The surface this nanobody covers is a patch of helices and neighboring loops on a thioesterase domain-containing protein from Streptomyces. It offers hydrophobic side chains, exposed loop backbone and a few charged residues. Everything below, structures and outcomes alike, is predicted, and no binding measurements are involved.

Target sequence: MAVPGSWKSLTSDGKDVVLAVDFAVTGRPQAGFPDFVALARPQFSLWETLPPAPEEDAGMTGADYVERWAEDVLREGRPVRAVMGYCVGAVYAAALAERIGQHQGETPALIGFDPELPRRDVVCHHFLTTMEGMSGLLKPEEIAHAQQAAGQALTDESDIKKFGERLLAIFREVGGAAFARVGLDAKRSEEFVATFGLFLHFFVRGSDLDPTNGWKSLTAMTSATATSGLNPLSEADRAARVAKEIRFPVEHADLLRTPDVATTVTGLLS

Starting nanobody (VHH): QVQLVESGGGLVQAGGSLRLSCAASGSILGSVIAGWYRQAPGKQRELVAAIIGGIFISYADSVKGRFTLSRDNAKNTVYLQMNSLKPEDTAVYYCNVVGKKNYWGQGTQVTVSS

Predicted complex (target, then binder):
Amino acid sequence: MAVPGSWKSLTSDGKDVVLAVDFAVTGRPQAGFPDFVALARPQFSLWETLPPAPEEDAGMTGADYVERWAEDVLREGRPVRAVMGYCVGAVYAAALAERIGQHQGETPALIGFDPELPRRDVVCHHFLTTMEGMSGLLKPEEIAHAQQAAGQALTDESDIKKFGERLLAIFREVGGAAFARVGLDAKRSEEFVATFGLFLHFFVRGSDLDPTNGWKSLTAMTSATATSGLNPLSEADRAARVAKEIRFPVEHADLLRTPDVATTVTGLLS
Amino acid sequence: QVQLVESGGGLVQAGGSLRLSCAASGSILGSVIAGWYRQAPGKQRELVAAIIGGIFISYADSVKGRFTLSRDNAKNTVYLQMNSLKPEDTAVYYCNVVGKKNYWGQGTQVTVSS
């Protein structure tokens, strides 16, 4: 069965659709929904978000992303059973579930994996973690330069969207020689930089959305990584932020490749 | 250590088809580049087709419309379907996967006869 243009099919089964909100730039060490599918082998159709083309992405807000994804799903007319989000993807997932629920009459179930607000420290952490995951492309001194420049930008730039653009500029700077070393010409190098820009935009434009009300219905799959998801919050604040929290003794990066997580999610959706 | 094992090369008549496979001994999900380069005698190695940045499949202009790159994540395998082959496609084809480390296969010969 054909999937809408803003979605990628990970599985095709049954008439109900489960939606997954994530955007994994290459080089990231964190598991993605393709890993989850390989473990869960779900008995439902699972669709994952696609970013807009780089030329469409210019000027879009986080709300524009949600509307783009929602319109394509709603045009298909298939019942959406649940919306899942990884990290900042849970911010988008809450908005998407609300938008779909208003149209289809039943609000989809909402699941988050280390649900996380888009803050500058969060974006910086994921940026640097992604740089470290590119050590086959980037030299250690290029990674170190990116670390220093990102740290300076974190000090200098308080606006999260401008901070994201600073990070993209840093990637373009350290990537130039690296792209040449692996034989990419200028056109292919620009495609790579543009793809990385889509990743950063996905993170920072989540700041256009307020997940507070939607997360009161969210079931959170929580890792053991102290700085991820809900873990920095007090027990009271965690309980106030989400409807239910299920904790796993695994790292943030491993949530979507953990069999116990896959089994728990499949049980929630059955 | 990830090892890349290429297969599917060989001799084929012009206009024919071949399918190259690159099986990785470990996970390739997170690679920043996964695809194929080629090198003809006396020429520099050139990109043929690759998944770049995890989303965009990029093809050399000379193969666009004739070659198709795909990836099977469950099998940790990258494929290159080569259709409408021309003598100019004759080269050693190398699998390349780049992530935390940069891995190359040993190469597989493709020879296209007129």
């Amino acid at each position: 069965m054909a999937v809408p243009g803003s979605w990628k099919s990970l599985t095709s089964d049954g008439k109900d659709v489960v939606l997954a909100v994530d955007f994994a730039v290459t080089g990231r060490p964190q598991a993605g929904f393709p890993d989850f599918v390989a473990l869960a082998r779900p008995q439902f159709s699972l669709w994952e978000t696609l970013p807009p083309a780089p030329e469409e992405d210019a000027g879009m807000t986080g709300a524009d992303y949600v509307e783009r994804w929602a319109e394509d799903v709603l045009r298909e007319g298939r019942p959406v059973r649940a919306v899942m989000g990884y990290c900042v993807g849970a911010v988008y997932a809450a908005a998407l579930a609300e938008r779909i629920g208003q149209h289809q009459g039943e609000t989809p179930a909402l699941i988050g994996f280390d649900p996380e607000l888009p803050r500058r420290d969060v974006v910086c952490h994921h940026f640097l973690t992604t740089m470290e995951g590119m050590s086959g492309l980037l030299k250690p001194e290029e990674i170190a330069h990116a670390q220093q420049a990102a740290g300076q930008a974190l000090t200098d730039e308080s606006d999260i969207k401008k901070f994201g653009e600073r990070l993209l500029a840093i990637f373009r700077e350290v990537g130039g020689a690296a792209f040449a070393r692996v034989g990419l010409d200028a056109k292919r190098s620009e495609e790579f930089v543009a793809t990385f820009g889509l990743f950063l935009h996905f993170f920072v434009r989540g700041s256009d959305l307020d997940p507070t009300n939607g997360w009161k219905s969210l079931t959170a799959m929580t890792s053991a990584t102290a700085t991820s998801g809900l873990n920095p919050l007090s027990e009271a604040d965690r309980a106030a932020r989400v409807a239910k929290e299920i904790r796993f003794p695994v790292e943030h990066a491993d949530l979507l490749r953990t069999p116990d997580v896959a089994t728990t999610v499949t049980g929630l959706l059955s | 250590q990830v090892q890349l094992v290429e297969s599917g090369g060989g001799l084929v008549q012009a206009g024919g088809s071949l399918r190259l496979s690159c099986a990785a001994s470990g996970s390739i999900l997170g690679s920043v580049i996964a695809g194929w380069y080629r090198q003809a005698p006396g020429k520099q190695r050139e990109l043929v087709a690759a998944i770049i940045g995890g989303i965009f499949i990029s093809y050399a202009d000379s193969v666009k419309g004739r070659f198709t790159l795909s990836r099977d994540n469950a099998k940790n395998t990258v494929y290159l379907q080569m259709n409408s082959l021309k003598p100019e496609d004759t080269a050693v084809y190398y699998c390349n996967v780049v992530g935390k480390k940069n891995y190359w296969g040993q190469g597989t010969q493709v020879t296209v006869s007129s």

Numbering runs sequentially along each chain and follows no antibody scheme. In the starting model, the binder's CDR1 lies by the target's Thr26, Met134 and Val182, CDR2 runs along the helix carrying Arg188, Phe192 and Thr195, and CDR3 meets the loop around Gly136. Each step makes one substitution in the binder and compares it with the baseline, the best design up to that point.

## Step 1: Ser58→Asn

The model output for Ser58→Asn in CDR2 is impaired binding to the target. The serine hydrogen-bonds to the target's Arg188 and Glu191. With asparagine, the complex cannot be placed reliably, so there are no new contacts to interpret. A longer amide may be unable to reproduce the geometry of the small hydroxyl. Ser58 stays.

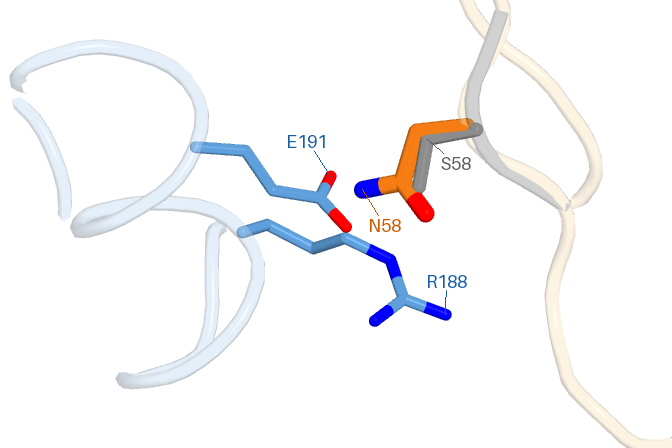
Ser58→Asn laid onto the earlier design's pose, with the old side chain gray, the new one orange and the target's Arg188 and Glu191 blue. In every panel, a dashed line is a polar contact in that particular model; the description keeps to bonds found in a majority of the models.

## Step 2: Gly30→Asp

Gly30→Asp in CDR1 has essentially no predicted effect on binding. Both residues hydrogen-bond to the target's Gly27, backbone to backbone, which needs no particular side chain. Elsewhere, the binder's Asp61 gains a salt bridge to the target's Lys187, without an evident net benefit. The baseline keeps glycine.

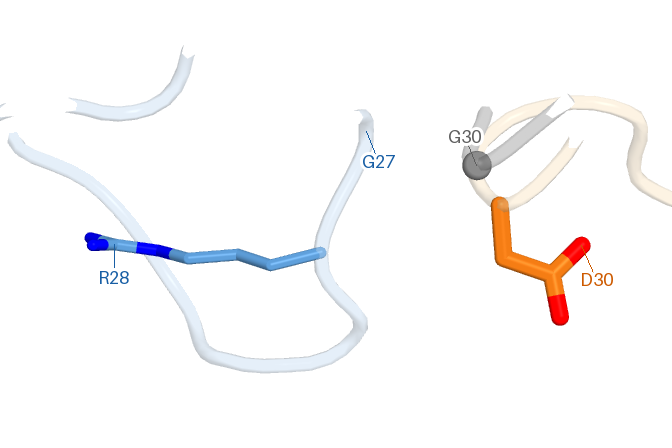
Gly30→Asp, shown with the target's Gly27 and Arg28.

## Step 3: Tyr59→Leu

When Tyr59→Leu is introduced into CDR2, predicted binding holds steady. Position 59 reaches the target's Arg188 through a backbone hydrogen bond, and leucine preserves it, suggesting that the aromatic ring contributes little. The binder's framework residue Leu47 also comes to rest against Arg188. The substitution is not kept.

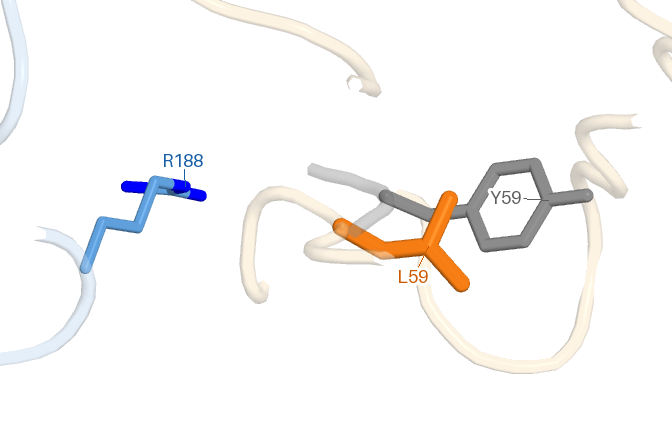
Tyr59→Leu, shown with the target's Arg188.

## Step 4: Phe56→Ser

Against the baseline, Phe56→Ser in CDR2 likely wins on binding. The phenylalanine lies against the target's Pro54, Thr195 and Leu198, whereas serine only grazes Thr195. Less contact does not in itself explain a gain, though the ring may have been an awkward fit that a small polar residue relieves. Ser56 enters the baseline.

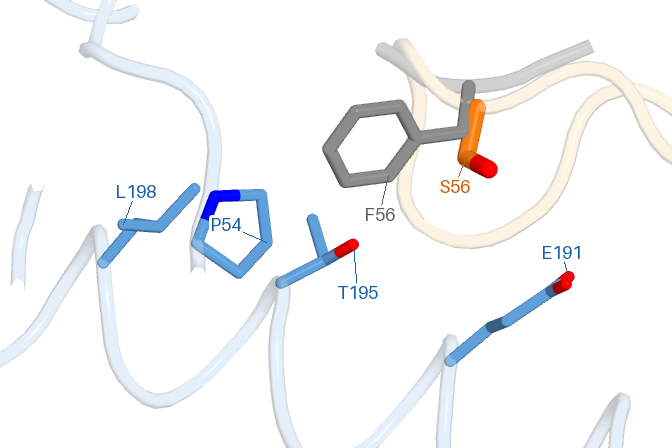
Phe56→Ser, shown with the target's Pro54, Glu191, Thr195 and Leu198.

## Step 5: Lys100→Arg

With Lys100→Arg in CDR3, modelled binding stays about the same. Both residues use their backbone to hydrogen-bond to the target's Gly133, Ser135 and Gly136. Arginine adds contact with Gly133, while the binder's Ile55 loses contact with the target's Pro51. Swapping one long cation for another leaves the backbone bonds intact, which probably explains the tie. Lys100 stays.

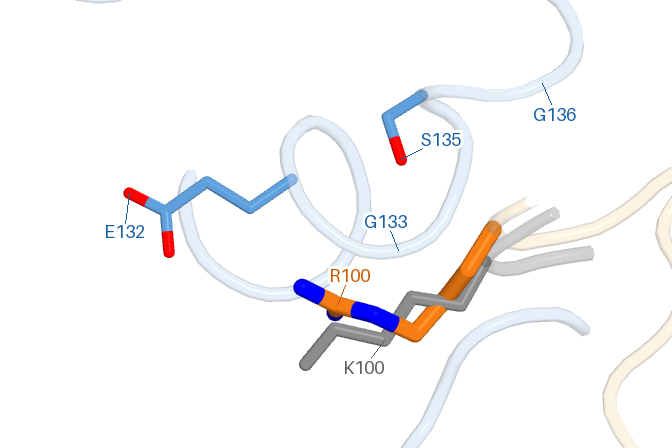
Lys100→Arg, shown with the target's Glu132, Gly133, Ser135 and Gly136.

## Step 6: Tyr59→Arg

For Tyr59→Arg, the model indicates essentially unaltered binding. In the current baseline the tyrosine only brushes the target's Arg188. Arginine makes a backbone hydrogen bond to it, while the binder's Ile52 loses its contact with that same residue. Aromatic, aliphatic and charged residues all fare alike at 59, so its side chain seems to matter little. Tyrosine is retained.

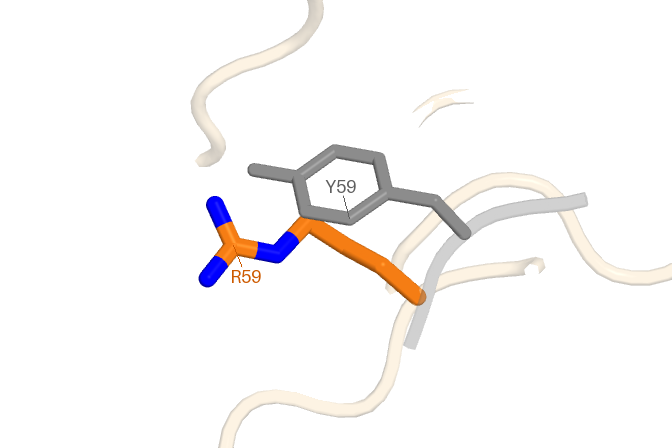
Tyr59→Arg, with no target residue near enough to be drawn.

## Step 7: Gly54→Arg

Gly54→Arg in CDR2 is predicted to be unfavorable for binding. The glycine sits lightly against the target's Thr26. Arginine reaches Ala24 but also brings its positive charge near the target's Arg28. The binder loses the Gly30 backbone bond to Gly27, along with the contacts of Ile52 with Arg188 and Ile55 with Thr195. Repulsion and added bulk could both be unsettling the loops, and Gly54 stays.

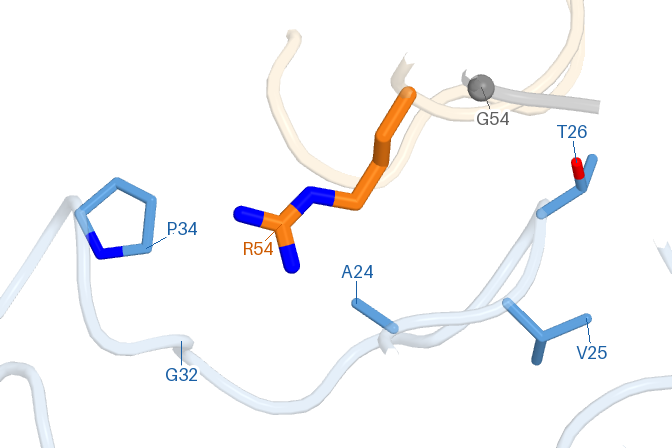
Gly54→Arg, shown with the target's Ala24, Val25, Thr26, Gly32 and Pro34.

## Step 8: Ile33→Met

When Ile33→Met is introduced into CDR1, predicted binding improves. Both side chains touch the target's Val182 and Phe192, so the visible differences lie nearby. The binder's Leu47 now meets Leu184, and its Ile52 and Ser56 settle against Thr195, while the Gly30 bond to Gly27 and the Ile52 contact with Arg188 disappear. Flexible, unbranched methionine may let the surfaces seat more comfortably. It is carried forward.

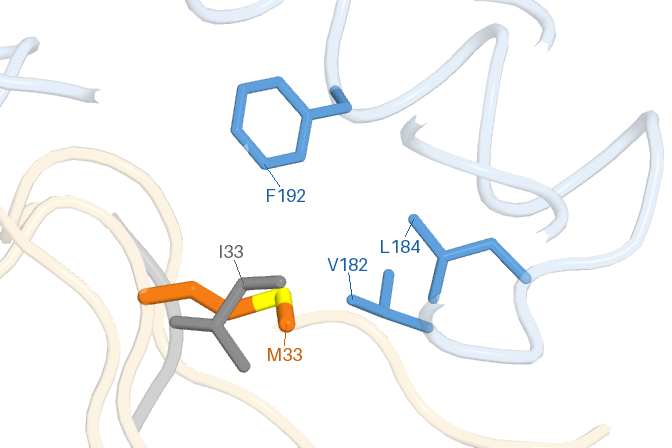
Ile33→Met, shown with the target's Val182, Leu184 and Phe192.

## Step 9: Asn102→Glu

Against the baseline, Asn102→Glu in CDR3 likely loses on binding, and by a wide margin. Asparagine rests against the target's Gly136, but glutamate hardly reaches it. The binder also loses the contacts of Leu47 with Leu184 and Ile52 with Thr195. A carboxylate is costly to strip of water and gains no salt bridge here, which may account for part of the drop. Asn102 stays.

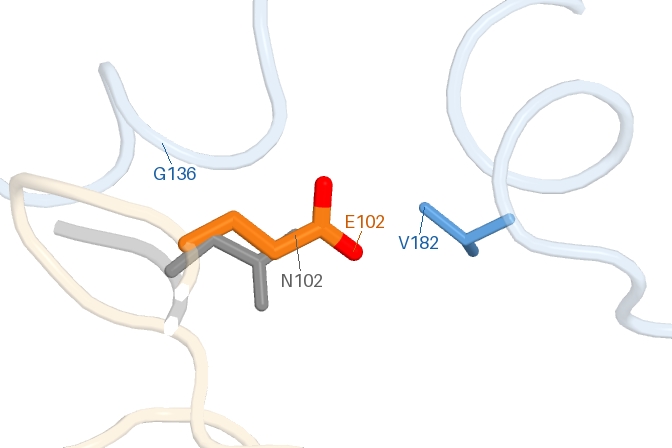
Asn102→Glu, shown with the target's Gly136 and Val182.

## Step 10: Val32→Pro

With Val32→Pro in CDR1, predicted binding weakens sharply. Valine sits against the target's Met134 and Phe192. Proline keeps Met134 but trades Phe192 for Thr26 and Gly27. The binder's Gly30 regains its backbone bond to Gly27, and its Lys100 loses close contact with Gly133. Leaving Phe192 is a plausible cost, perhaps compounded by proline's restricted backbone. The baseline keeps valine.

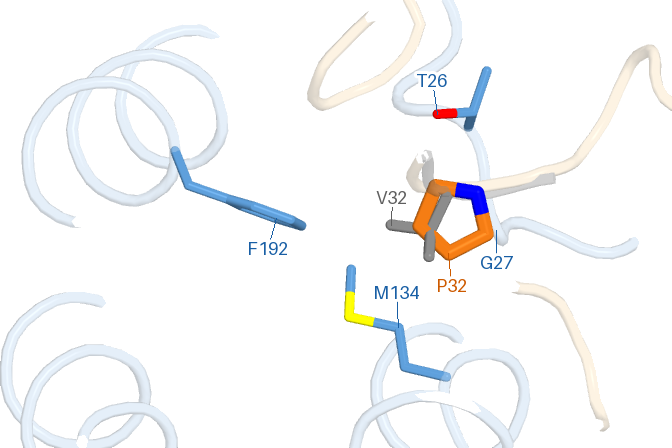
Val32→Pro, shown with the target's Thr26, Gly27, Met134 and Phe192.

## Step 11: Gly99→Pro

The model output for Gly99→Pro in CDR3 is severely impaired binding. The glycine forms a backbone hydrogen bond with the target's Gly136, and the proline variant yields no trustworthy arrangement of the complex. Proline has no amide hydrogen and allows few backbone angles, either of which could disrupt the pairing of the two loops. Gly99 stays.

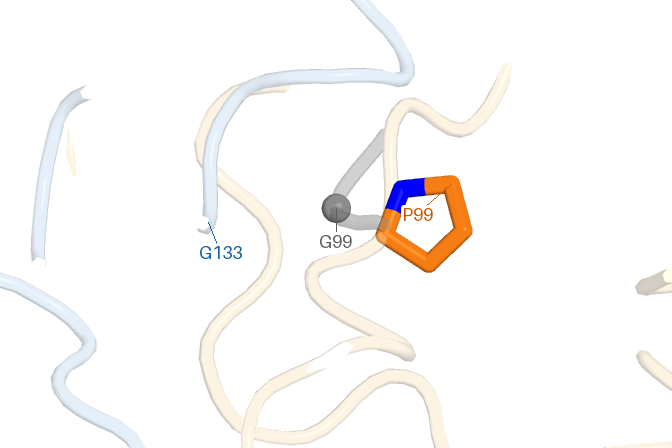
Gly99→Pro, shown with the target's Gly133.

## Step 12: Val32→Gln

Val32→Gln is strongly unfavorable for predicted binding. Glutamine hydrogen-bonds to the backbone of the target's Thr26 and touches Gly27 and Met134, but gives up valine's contact with Phe192. Proline loses that same contact, so two very different residues point to one likely explanation: position 32 needs to cover Phe192, and a new hydrogen bond does not make up for it. Valine remains.

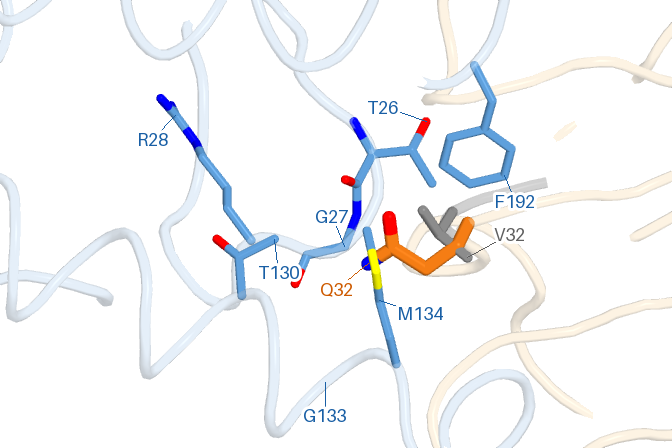
Val32→Gln, shown with target residues including Thr26, Gly27, Met134 and Phe192.

## Step 13: Met33→Phe

When Met33→Phe is introduced, modelled binding declines steeply. Methionine lies against the target's Val182 and Phe192, while phenylalanine meets Leu184 instead. The binder also loses the Leu47 contact with Leu184, the Ile52 contact with Thr195 and a hydrogen bond that Ser56 makes to Thr195 in the baseline. A rigid ring apparently cannot fit where isoleucine and methionine do, so being hydrophobic is not enough. Met33 stays.

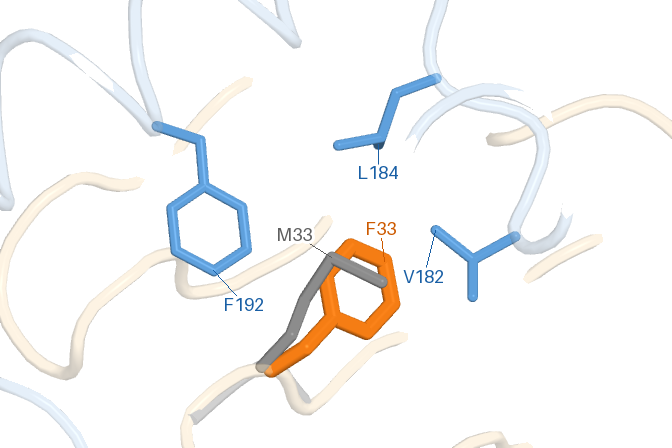
Met33→Phe, shown with the target's Val182, Leu184 and Phe192.

## Step 14: Gly99→Leu

Against the baseline, Gly99→Leu likely loses on binding. The backbone bond to the target's Gly136 survives, but the binder's neighboring Lys100 loses its backbone bond to Gly133. The Leu47 contact with Leu184 and the Ile52 contact with Thr195 also go. Taken with the larger loss for proline, this suggests that the loop relies on glycine's small size or backbone freedom. Glycine is retained.

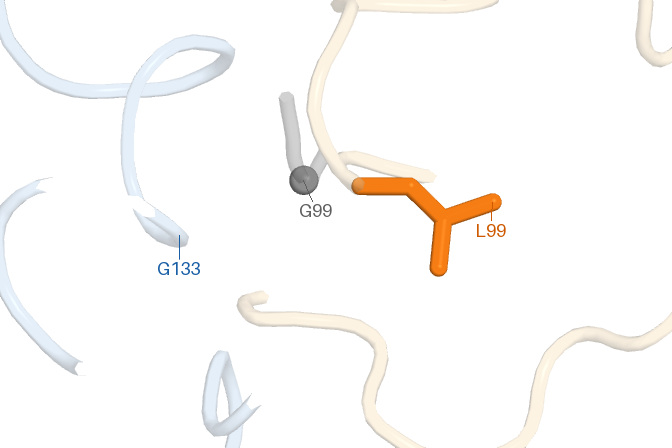
Gly99→Leu, shown with the target's Gly133.

## Step 15: Ser56→Thr

With Ser56→Thr, predicted binding improves. Both residues hydrogen-bond to the target's Thr195 and lie against it, and the only other change is that the binder's Leu47 loses contact with Leu184. The contacts therefore do not explain the gain. Threonine's methyl group may fit more snugly or steady the hydroxyl, without the bulk of the original phenylalanine. Thr56 joins the baseline.

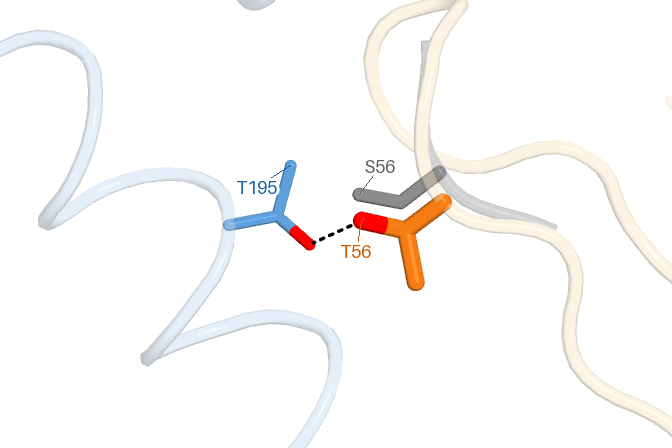
Ser56→Thr, shown with the target's Thr195.

## Step 16: Gly30→Leu

For Gly30→Leu, the model gives essentially unaltered binding. Glycine now only skims the target's Gly27, and leucine makes similarly faint contact with Gly27 and Arg28. As with aspartate earlier, a side chain here seems to find little to engage. The substitution is dropped.

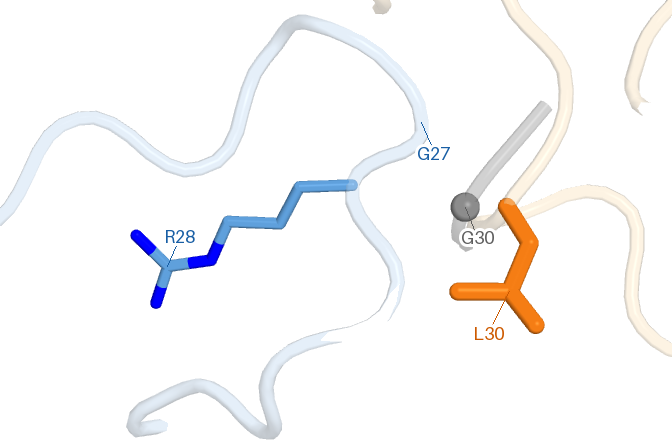
Gly30→Leu, shown with the target's Gly27 and Arg28.

## Step 17: Gly53→Met

Gly53→Met in CDR2 is predicted to favor binding. Glycine makes only glancing contact with the target's Ala24, Val25, Thr26 and Thr195. Methionine nestles among Val25, Met134, Phe192, Thr195 and Phe196, and its backbone hydrogen-bonds to Thr26. The binder's Gly54 also bonds to Thr26, and Leu47 regains contact with Leu184 as Met33 loses it. The likely reason for the gain is that methionine fills a largely hydrophobic hollow left empty by glycine. Met53 is kept.

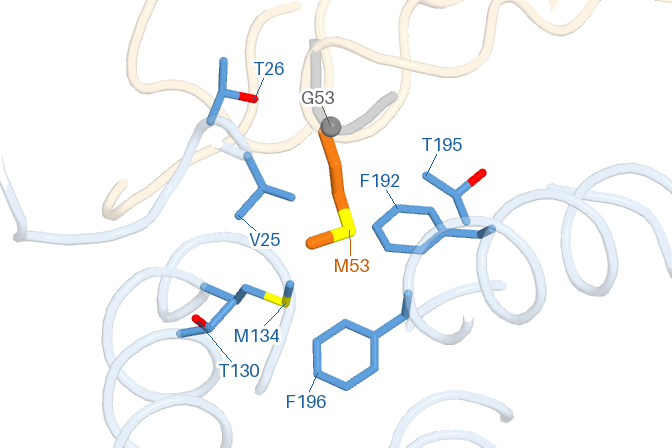
Gly53→Met, shown with the target's Val25, Thr26, Thr130, Met134, Phe192, Thr195 and Phe196.

## The resulting design

The best design overall differs from the start by Ile33→Met, Gly53→Met and Phe56→Thr, the last reached by way of serine. Its predicted binding is far better than that of the starting nanobody, and its interface is modelled with confidence.

Final sequence: QVQLVESGGGLVQAGGSLRLSCAASGSILGSVMAGWYRQAPGKQRELVAAIIMGITISYADSVKGRFTLSRDNAKNTVYLQMNSLKPEDTAVYYCNVVGKKNYWGQGTQVTVSS

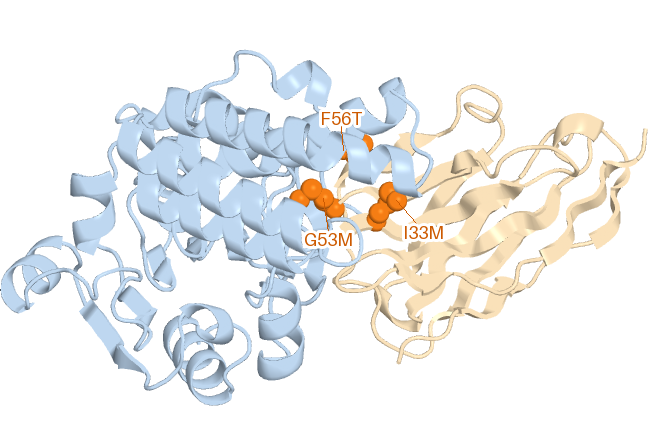
The whole final complex, with the target pale blue, the binder pale orange and the side chains that differ from the start as orange spheres.

## What this target wants from a binder

The predictions favor well-fitted aliphatic side chains around the target's Phe192, which the binder's Val32, Met33, Ile52 and Met53 all touch. Position 32 does best with compact valine, while flexible methionine suits 33 and reaches into the hollow by Val25, Met134 and Phe196 from 53. Beside this core, the models prefer small hydroxyl residues: threonine at 56 for the target's Thr195 and serine at 58 for its Glu191.

The target's loops are held largely through backbone hydrogen bonds, Thr26 by binder positions 31, 53 and 54, and Ser135 and Gly136 by 99 and 100. Here the predictions favor keeping Gly54 and Gly99, with neutral Asn102 alongside. The binder's Tyr37, Leu47, Ile55, Asp61 and Val98 also make contacts, but their preferences are untested. Positions 30 and 59 tolerate varied chemistry without predicted gain, and 100 accepts lysine or arginine.

The changes to avoid, according to the models, are phenylalanine at 33 or 56, proline or glutamine at 32, proline or leucine at 99, asparagine at 58, glutamate at 102, and arginine at 54, where it approaches the target's Arg28.